Mutating an antibody Fv against an AMP-binding enzyme

Target, the AMP-binding enzyme: MIITSGYRVSPQEVEGAIADHPAVADAAVIGVPDDERGTVPKAFVVTTDEDRQTPELKERIGDRVKDGLAPYEYPRTIEFVDELPKTSTGKVRRQTLRERAGITDS

Starting Fv (chains H: and L:, each numbered sequentially; target residues carry no prefix): VH: EVQLVESGGGLVQPGGSLRLSCAASGFSVNDYQIHWVRQSPGKGLEWVARIAKRFGITRYADSVKGRFTISADTSKNTAYLQMNSLRAEDTAIYYCSRTLGGGEPALAYWGQGTLVTVSS VL: DIQMTQSPILLSASVGDRVTITCRASQDVEDYLAWYQQRTNGSPRLLIYSASSLQSGVPSRFSGSRSGTDFTLTISSLQPEDIADYYCQQGWTDVATFGAGTKVEIK

This is the structural model for those sequences.
């Protein structure tokens, strides 16, 4: 659960919207700190092997997702990764993504 | 050419049910958010519900949660508003509308509206 | 929920006047603010989206601006066909909240 300006954002809904894009093989969403909103969504995206990981593709993926969501739910950032960190049962290791994003739980 | 045509309005008693239709042309209901917005006679606009059919996402105003259901049928290119447990305060002209899209939530296209009157 | 406070409720002006309608959001909605016109017996018509962008087919005498959570719709020179109700709407959250409306009439 992500809280943006007091509003609840479902990581699963945002992930599902990102994964609808044909250039996306897998996606994971976490909350990251933001000075104005407290926490905002950040997406980690695995692309299909055929696409270049360019700023233009990142923008196209972001634009596609926005038609399913309200603006407070939009991923504020998208980072391309080669793979998502997963457990042996295939679950995304969200704490590893938080560490990659530089989030320290004090 | 983008068009939206509402239908299904009418007179219904309190506690009754009614289903509104929003027939779309010029775009697929799967590709844009569809909204229902209502307006009581002589009063302002009130947002009711939205659907993003491609993503399976629906949202409702608190005043209608649990009573109204928004849906869409891509094969008929039509959105619906099922209204149950109707109350007098649901009396309004109901508009369907489509967003501009591309991340812009503003409601750029509107139907002509259909009148729902809830009265004993 | 975000409250949209729109003023004035009623605006009487002469043809050619500069007319200003304001809308204040109870929270930061960024630029996700739209303005609509509704003539008697008509459907709403989008005028301005994203706080200041003019919708296609809307006369250039209409403009929008933002200062923080305060938004303004301006009609630079009021015309007889501008008699209508005007609404602001925030589109930031799930609940697309409208202002209460402003009736514009000719004196």

Nothing was measured in the lab: the structures were computed, and each effect was judged by how a prediction model rated the interface.

Design 1. Mutating H:alanine 52 to glycine, H:glycine 103 to alanine and L:tyrosine 32 to valine ranked far lower than the starting Fv, the first reference. Originally, H:Ala52 lay against Gly68, the H:Gly103 backbone hydrogen-bonded to Asp67 and Tyr74, and L:Tyr32 rested on Pro71. The model could not place the mutant reliably, so its contacts offered no explanation.

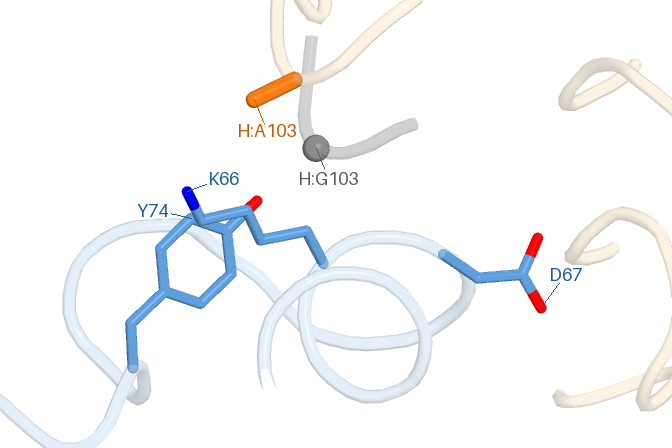
H:glycine 103 to alanine near Lys66, Asp67 and Tyr74, with old side chains gray, new ones orange and target residues blue. Each close-up shows one of several predicted models, with close polar atoms joined by dashes; the text counts only contacts that most of the models share.

Design 2. With H:asparagine 30 to serine, L:glutamate 30 to aspartate and L:threonine 93 to glycine, the Fv scored below the reference. In CDR-L1, L:Glu30 had formed salt bridges with Arg37 and Arg76; aspartate held only Arg37, probably for lack of reach. L:Gly93 gave up threonine's contact with Tyr7, and neither residue at H:30 steadily engaged the target.

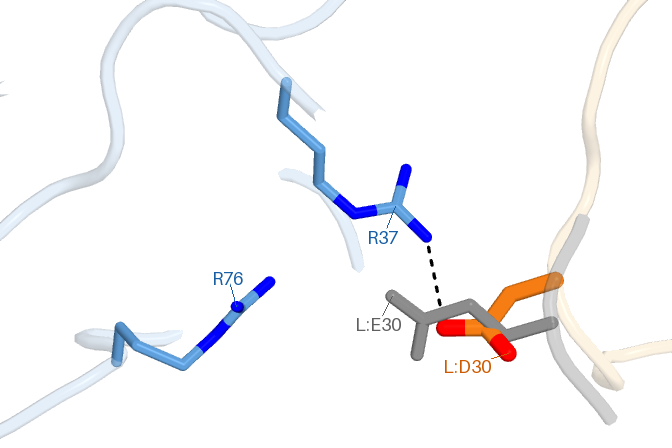
L:glutamate 30 to aspartate beside Arg37 and Arg76.

Design 3. The combination of H:arginine 50 to histidine, H:glycine 103 to arginine and L:aspartate 94 to arginine was predicted to destabilize the complex severely. L:Arg94 replaced an acid near Glu73 and paired with Glu13 and Glu73, while H:Arg103 reached Asp63. However, H:50 and H:Arg59 both lost Glu73, and the H:103 backbone bonds vanished. The new charge pairs apparently could not make up for those losses.

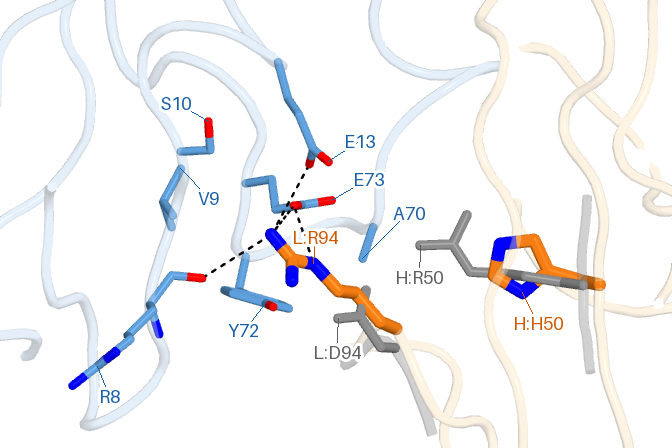
L:aspartate 94 to arginine and H:arginine 50 to histidine around Glu13, Tyr72 and Glu73.

Design 4. H:glycine 102 to proline, L:aspartate 28 to serine and L:tyrosine 32 to glycine made binding less likely, by the model. Proline has no amide hydrogen to donate, and the CDR-H3 backbone bonds from H:102 and H:103 disappeared. L:Ser28 exchanged aspartate's salt bridge with Arg37 for a backbone bond to Tyr7, and L:Gly32 left Pro71. Any of these could have mattered.

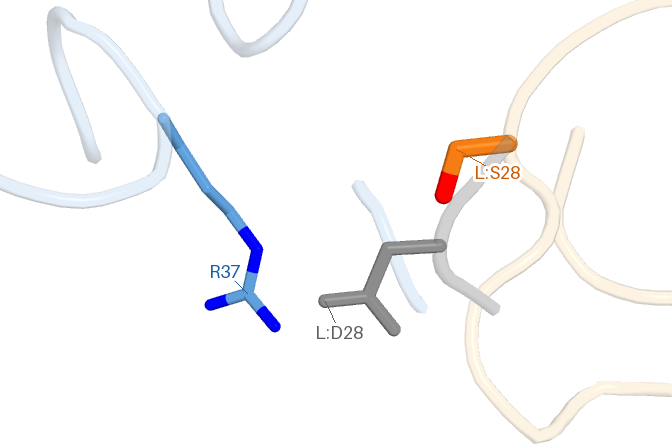
L:aspartate 28 to serine next to Arg37.

Design 5. Changing H:arginine 54 to asparagine and L:aspartate 94 to leucine produced a design far inferior by the score. In CDR-H2, the salt bridge to Asp20 became a neutral hydrogen bond. Leucine touched Ala70 but lacked aspartate's bond and packing with Tyr72. Both mutations removed a nearby like charge, yet the lost attractions seemed to count for more.

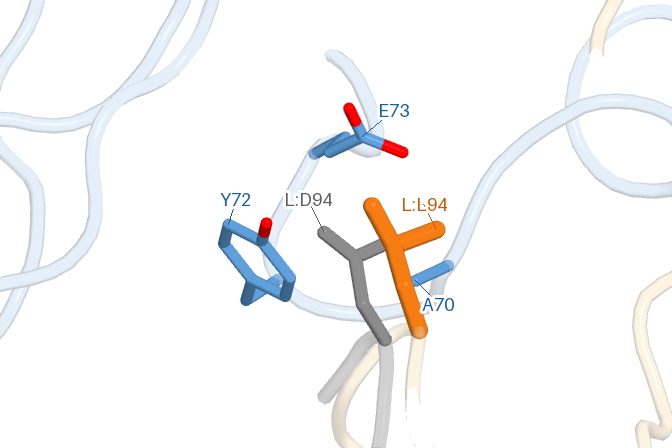
L:aspartate 94 to leucine among Ala70, Tyr72 and Glu73.

Design 6. H:glutamine 33 to methionine with L:threonine 93 to glycine scored about level with the reference, which was kept. In CDR-H1, glutamine had hydrogen-bonded to the backbone of Asp67 and Leu69; methionine instead lay along Asp67, Gly68 and Leu69, suggesting that nonpolar contact could substitute. L:Trp92 took over the Tyr7 contact that L:93 relinquished.

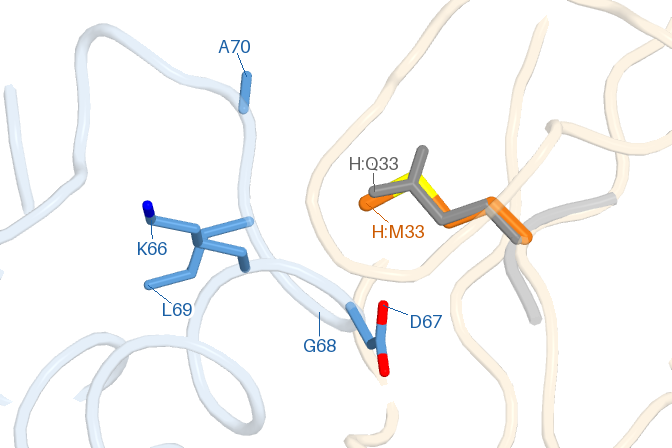
H:glutamine 33 to methionine along Asp67, Gly68 and Leu69.

Design 7. The Fv carrying H:phenylalanine 55 to glutamine and L:tyrosine 32 to glycine was much less likely to bind, by the model. The phenyl ring had covered Ala17, Asp20, Asp67 and Gly68. Glutamine kept only Gly68 and bonded to the Arg64 backbone, while neighboring H:Arg54 lost Asp20. With L:32 also off Pro71, removing both rings was the likely cause.

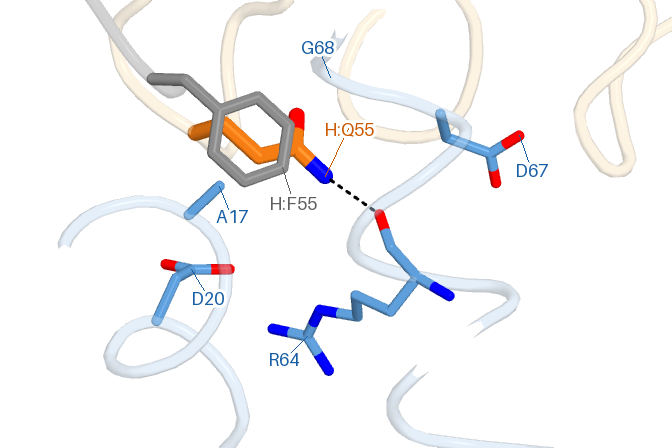
H:phenylalanine 55 to glutamine near Ala17, Asp20, Arg64 and Gly68.

Design 8. H:proline 105 to serine and L:aspartate 94 to proline together ranked lower. Serine abandoned the contact that H:Pro105 in CDR-H3 had made with Pro71. L:Pro94 stayed against Tyr72 without aspartate's hydrogen bond. Bonds from H:Gln33 to Leu69 and H:Gly103 to Tyr74 also went, and the two mutations' effects could not be separated.

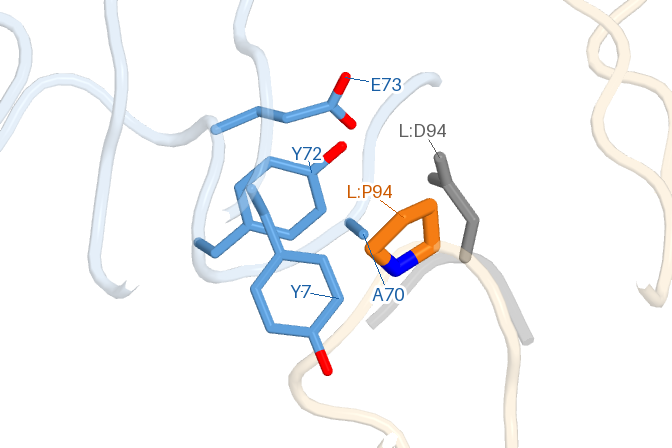
L:aspartate 94 to proline near Tyr7, Tyr72 and Glu73.

Design 9. Mutating H:arginine 54 to lysine, H:glycine 103 to alanine and L:glutamine 27 to glycine was predicted to destabilize the complex. Lysine stayed near Arg64, a like charge, but lost the Asp20 salt bridge, and L:Gly27 could not replace glutamine's hydrogen bond to Tyr7. H:Ala103 retained its backbone bonds and added contact with Lys66, so the other mutations were the likelier causes.

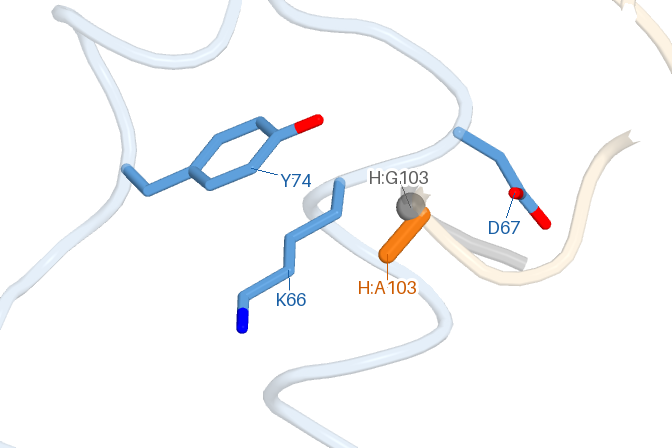
H:glycine 103 to alanine beside Lys66, Asp67 and Tyr74.

Design 10. L:glycine 91 to glutamine with L:tryptophan 92 to tyrosine scored above the reference and replaced it. At this CDR-L3 site, tyrosine preserved the contacts with Pro71 and Tyr72, including the main-chain bond, and traded contact with Arg37 for a hydrogen bond to Ser5. L:Gln91, like glycine, only grazed Pro71. The Ser5 bond may have helped, though polar contacts were lost elsewhere, including H:Arg54 with Asp20.

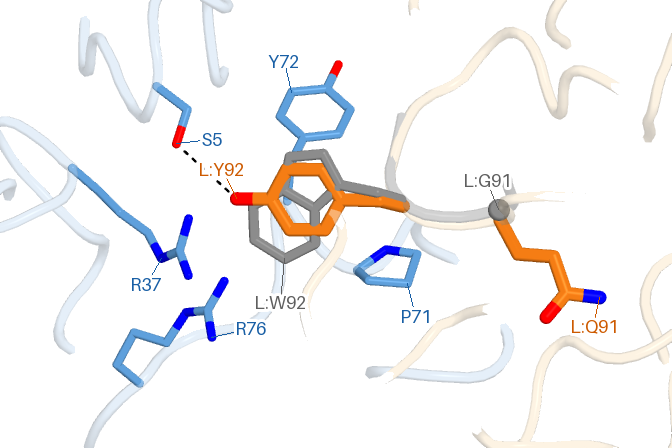
L:tryptophan 92 to tyrosine and L:glycine 91 to glutamine near Ser5, Arg37, Pro71 and Tyr72.

Design 11. H:glycine 102 to histidine plus H:glycine 103 to threonine was inferior by the score to design 10. Histidine kept a backbone bond to Asp67 and added side-chain contact. Threonine met Asp63 and Lys66 but lost the H:103 backbone bond to Asp67. Perhaps the loop needed glycine's flexibility more than additional surface.

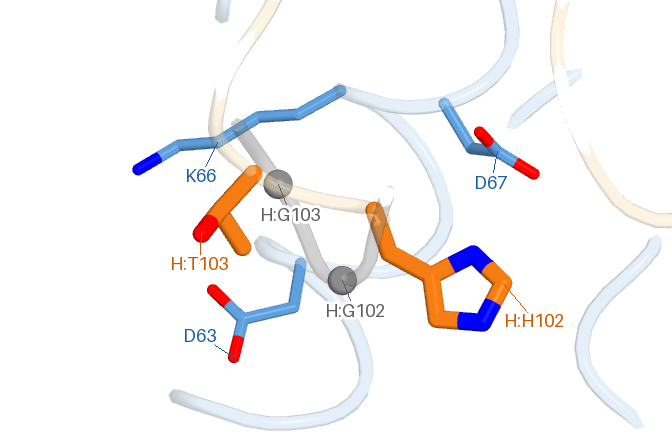
H:glycine 102 to histidine and H:glycine 103 to threonine facing Asp63, Lys66 and Asp67.

Design 12. With H:glutamate 104 to lysine and L:glutamate 30 to threonine, the design ranked lower. H:104 hardly reached Asp67 with either charge. Short, neutral L:Thr30 lost the salt bridges to Arg37 and Arg76, which, as in design 2, suggested that this basic patch wanted a long acid.

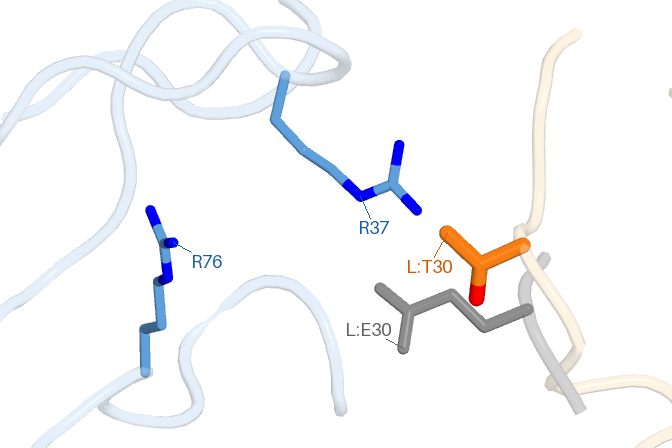
L:glutamate 30 to threonine opposite Arg37 and Arg76.

Design 13. H:glutamine 33 to leucine, H:alanine 52 to serine and L:tyrosine 92 to tryptophan were predicted to stabilize the complex, giving a new reference that retained L:Gln91. Leucine replaced glutamine's side-chain bonds with packing against Asp67 and Gly68, and serine stayed against Gly68. The restored tryptophan gave up Ser5 but spanned Arg37, Pro71, Tyr72 and Arg76, and H:Arg54 regained its Asp20 salt bridge. Broader packing plausibly helped, though no mutation was isolated.

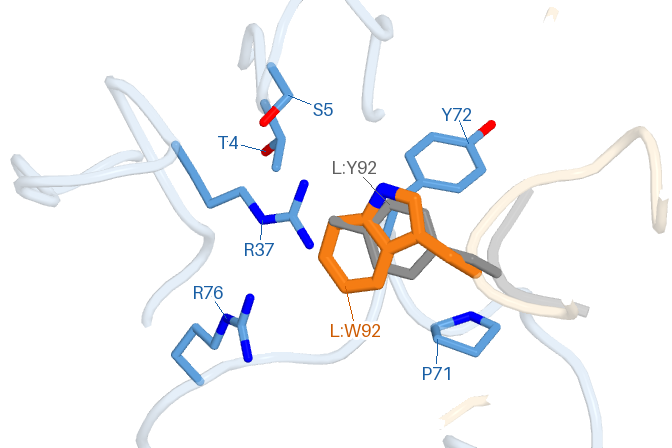
L:tyrosine 92 to tryptophan among Ser5, Arg37, Pro71, Tyr72 and Arg76.

Design 14. After L:tyrosine 32 to leucine and L:tryptophan 92 to valine, the Fv scored below design 13. Leucine kept Pro71 but lost Tyr74. Valine held Tyr72, main-chain bond included, but no longer reached Arg37, Pro71 or Arg76. The smaller aliphatic side chains apparently covered too little of this surface.

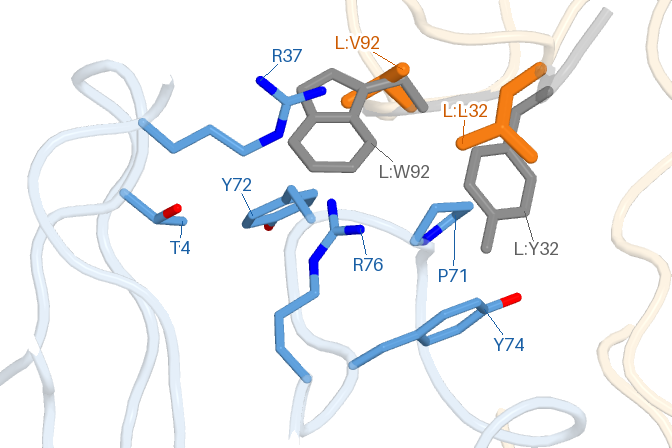
L:tryptophan 92 to valine and L:tyrosine 32 to leucine around Arg37, Pro71, Tyr72 and Tyr74.

Design 15. The pair H:phenylalanine 55 to tyrosine and L:valine 29 to tyrosine was less likely to bind, by the model. H:Tyr55 kept most of phenylalanine's contacts, swapping packing against Arg64 for a bond to its backbone. L:29 only brushed Arg37 before and after. These small differences did not explain the drop.

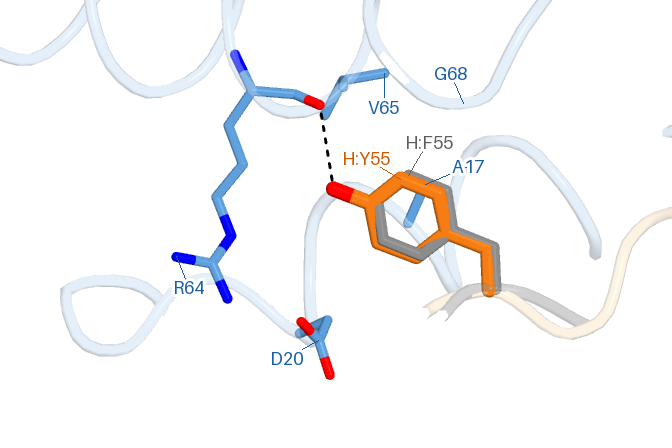
H:phenylalanine 55 to tyrosine among Ala17, Asp20, Arg64, Val65 and Gly68.

Design 16. L:threonine 93 to serine with L:aspartate 94 to proline was superior by the score and became the reference. Serine kept Tyr7, which L:Trp92 now also touched. Proline lost the hydrogen bond to Tyr72 but lay against both tyrosines and removed the acid near Glu73, although H:Arg50 lost its salt bridge there. Since proline had also featured in design 8, any benefit probably depended on context.

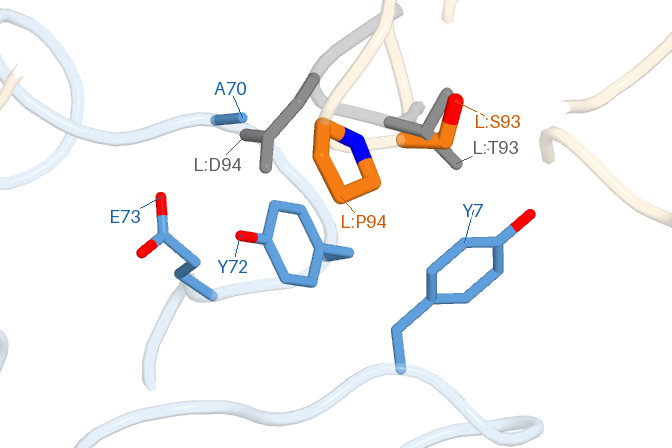
L:threonine 93 to serine and L:aspartate 94 to proline beside Tyr7, Tyr72 and Glu73.

Design 16 was the best overall and ranked far higher than the start, with a confidently predicted interface. It carried the new residues H:Leu33, H:Ser52, L:Gln91, L:Ser93 and L:Pro94.

Final Fv: VH: EVQLVESGGGLVQPGGSLRLSCAASGFSVNDYLIHWVRQSPGKGLEWVARISKRFGITRYADSVKGRFTISADTSKNTAYLQMNSLRAEDTAIYYCSRTLGGGEPALAYWGQGTLVTVSS VL: DIQMTQSPILLSASVGDRVTITCRASQDVEDYLAWYQQRTNGSPRLLIYSASSLQSGVPSRFSGSRSGTDFTLTISSLQPEDIADYYCQQQWSPVATFGAGTKVEIK

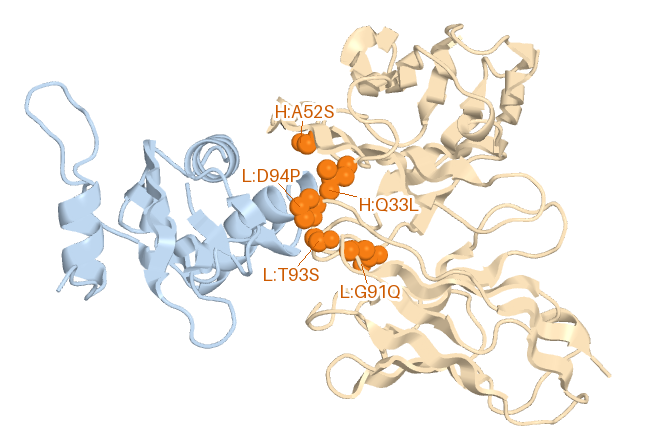
The final complex, with the target pale blue, the Fv pale orange and side chains differing from the start as orange spheres.

For this target, the predictions favored aromatic cover: H:Phe55 over Ala17, Val65 and Gly68, L:Tyr32 on Pro71 and Tyr74, and a large ring at L:92, finally tryptophan, across Pro71 and Tyr72. They favored long, complementary charges, with L:Glu30 facing Arg37 and Arg76, H:Arg54 facing Asp20, and H:Arg59 facing Glu13 and Glu73. Glycines at H:102 and H:103 supplied backbone bonds to Asp67. The best combination also placed leucine at H:33 against Asp67 and Gly68, and serine and proline at L:93 and L:94 near Tyr7.

The changes to avoid, by these predictions, were replacing those rings with smaller or nonaromatic side chains, shortening or neutralizing the charges at L:30 and H:54, and substituting the CDR-H3 glycines. Mutations were always tested in groups, so each single-position preference remained an inference.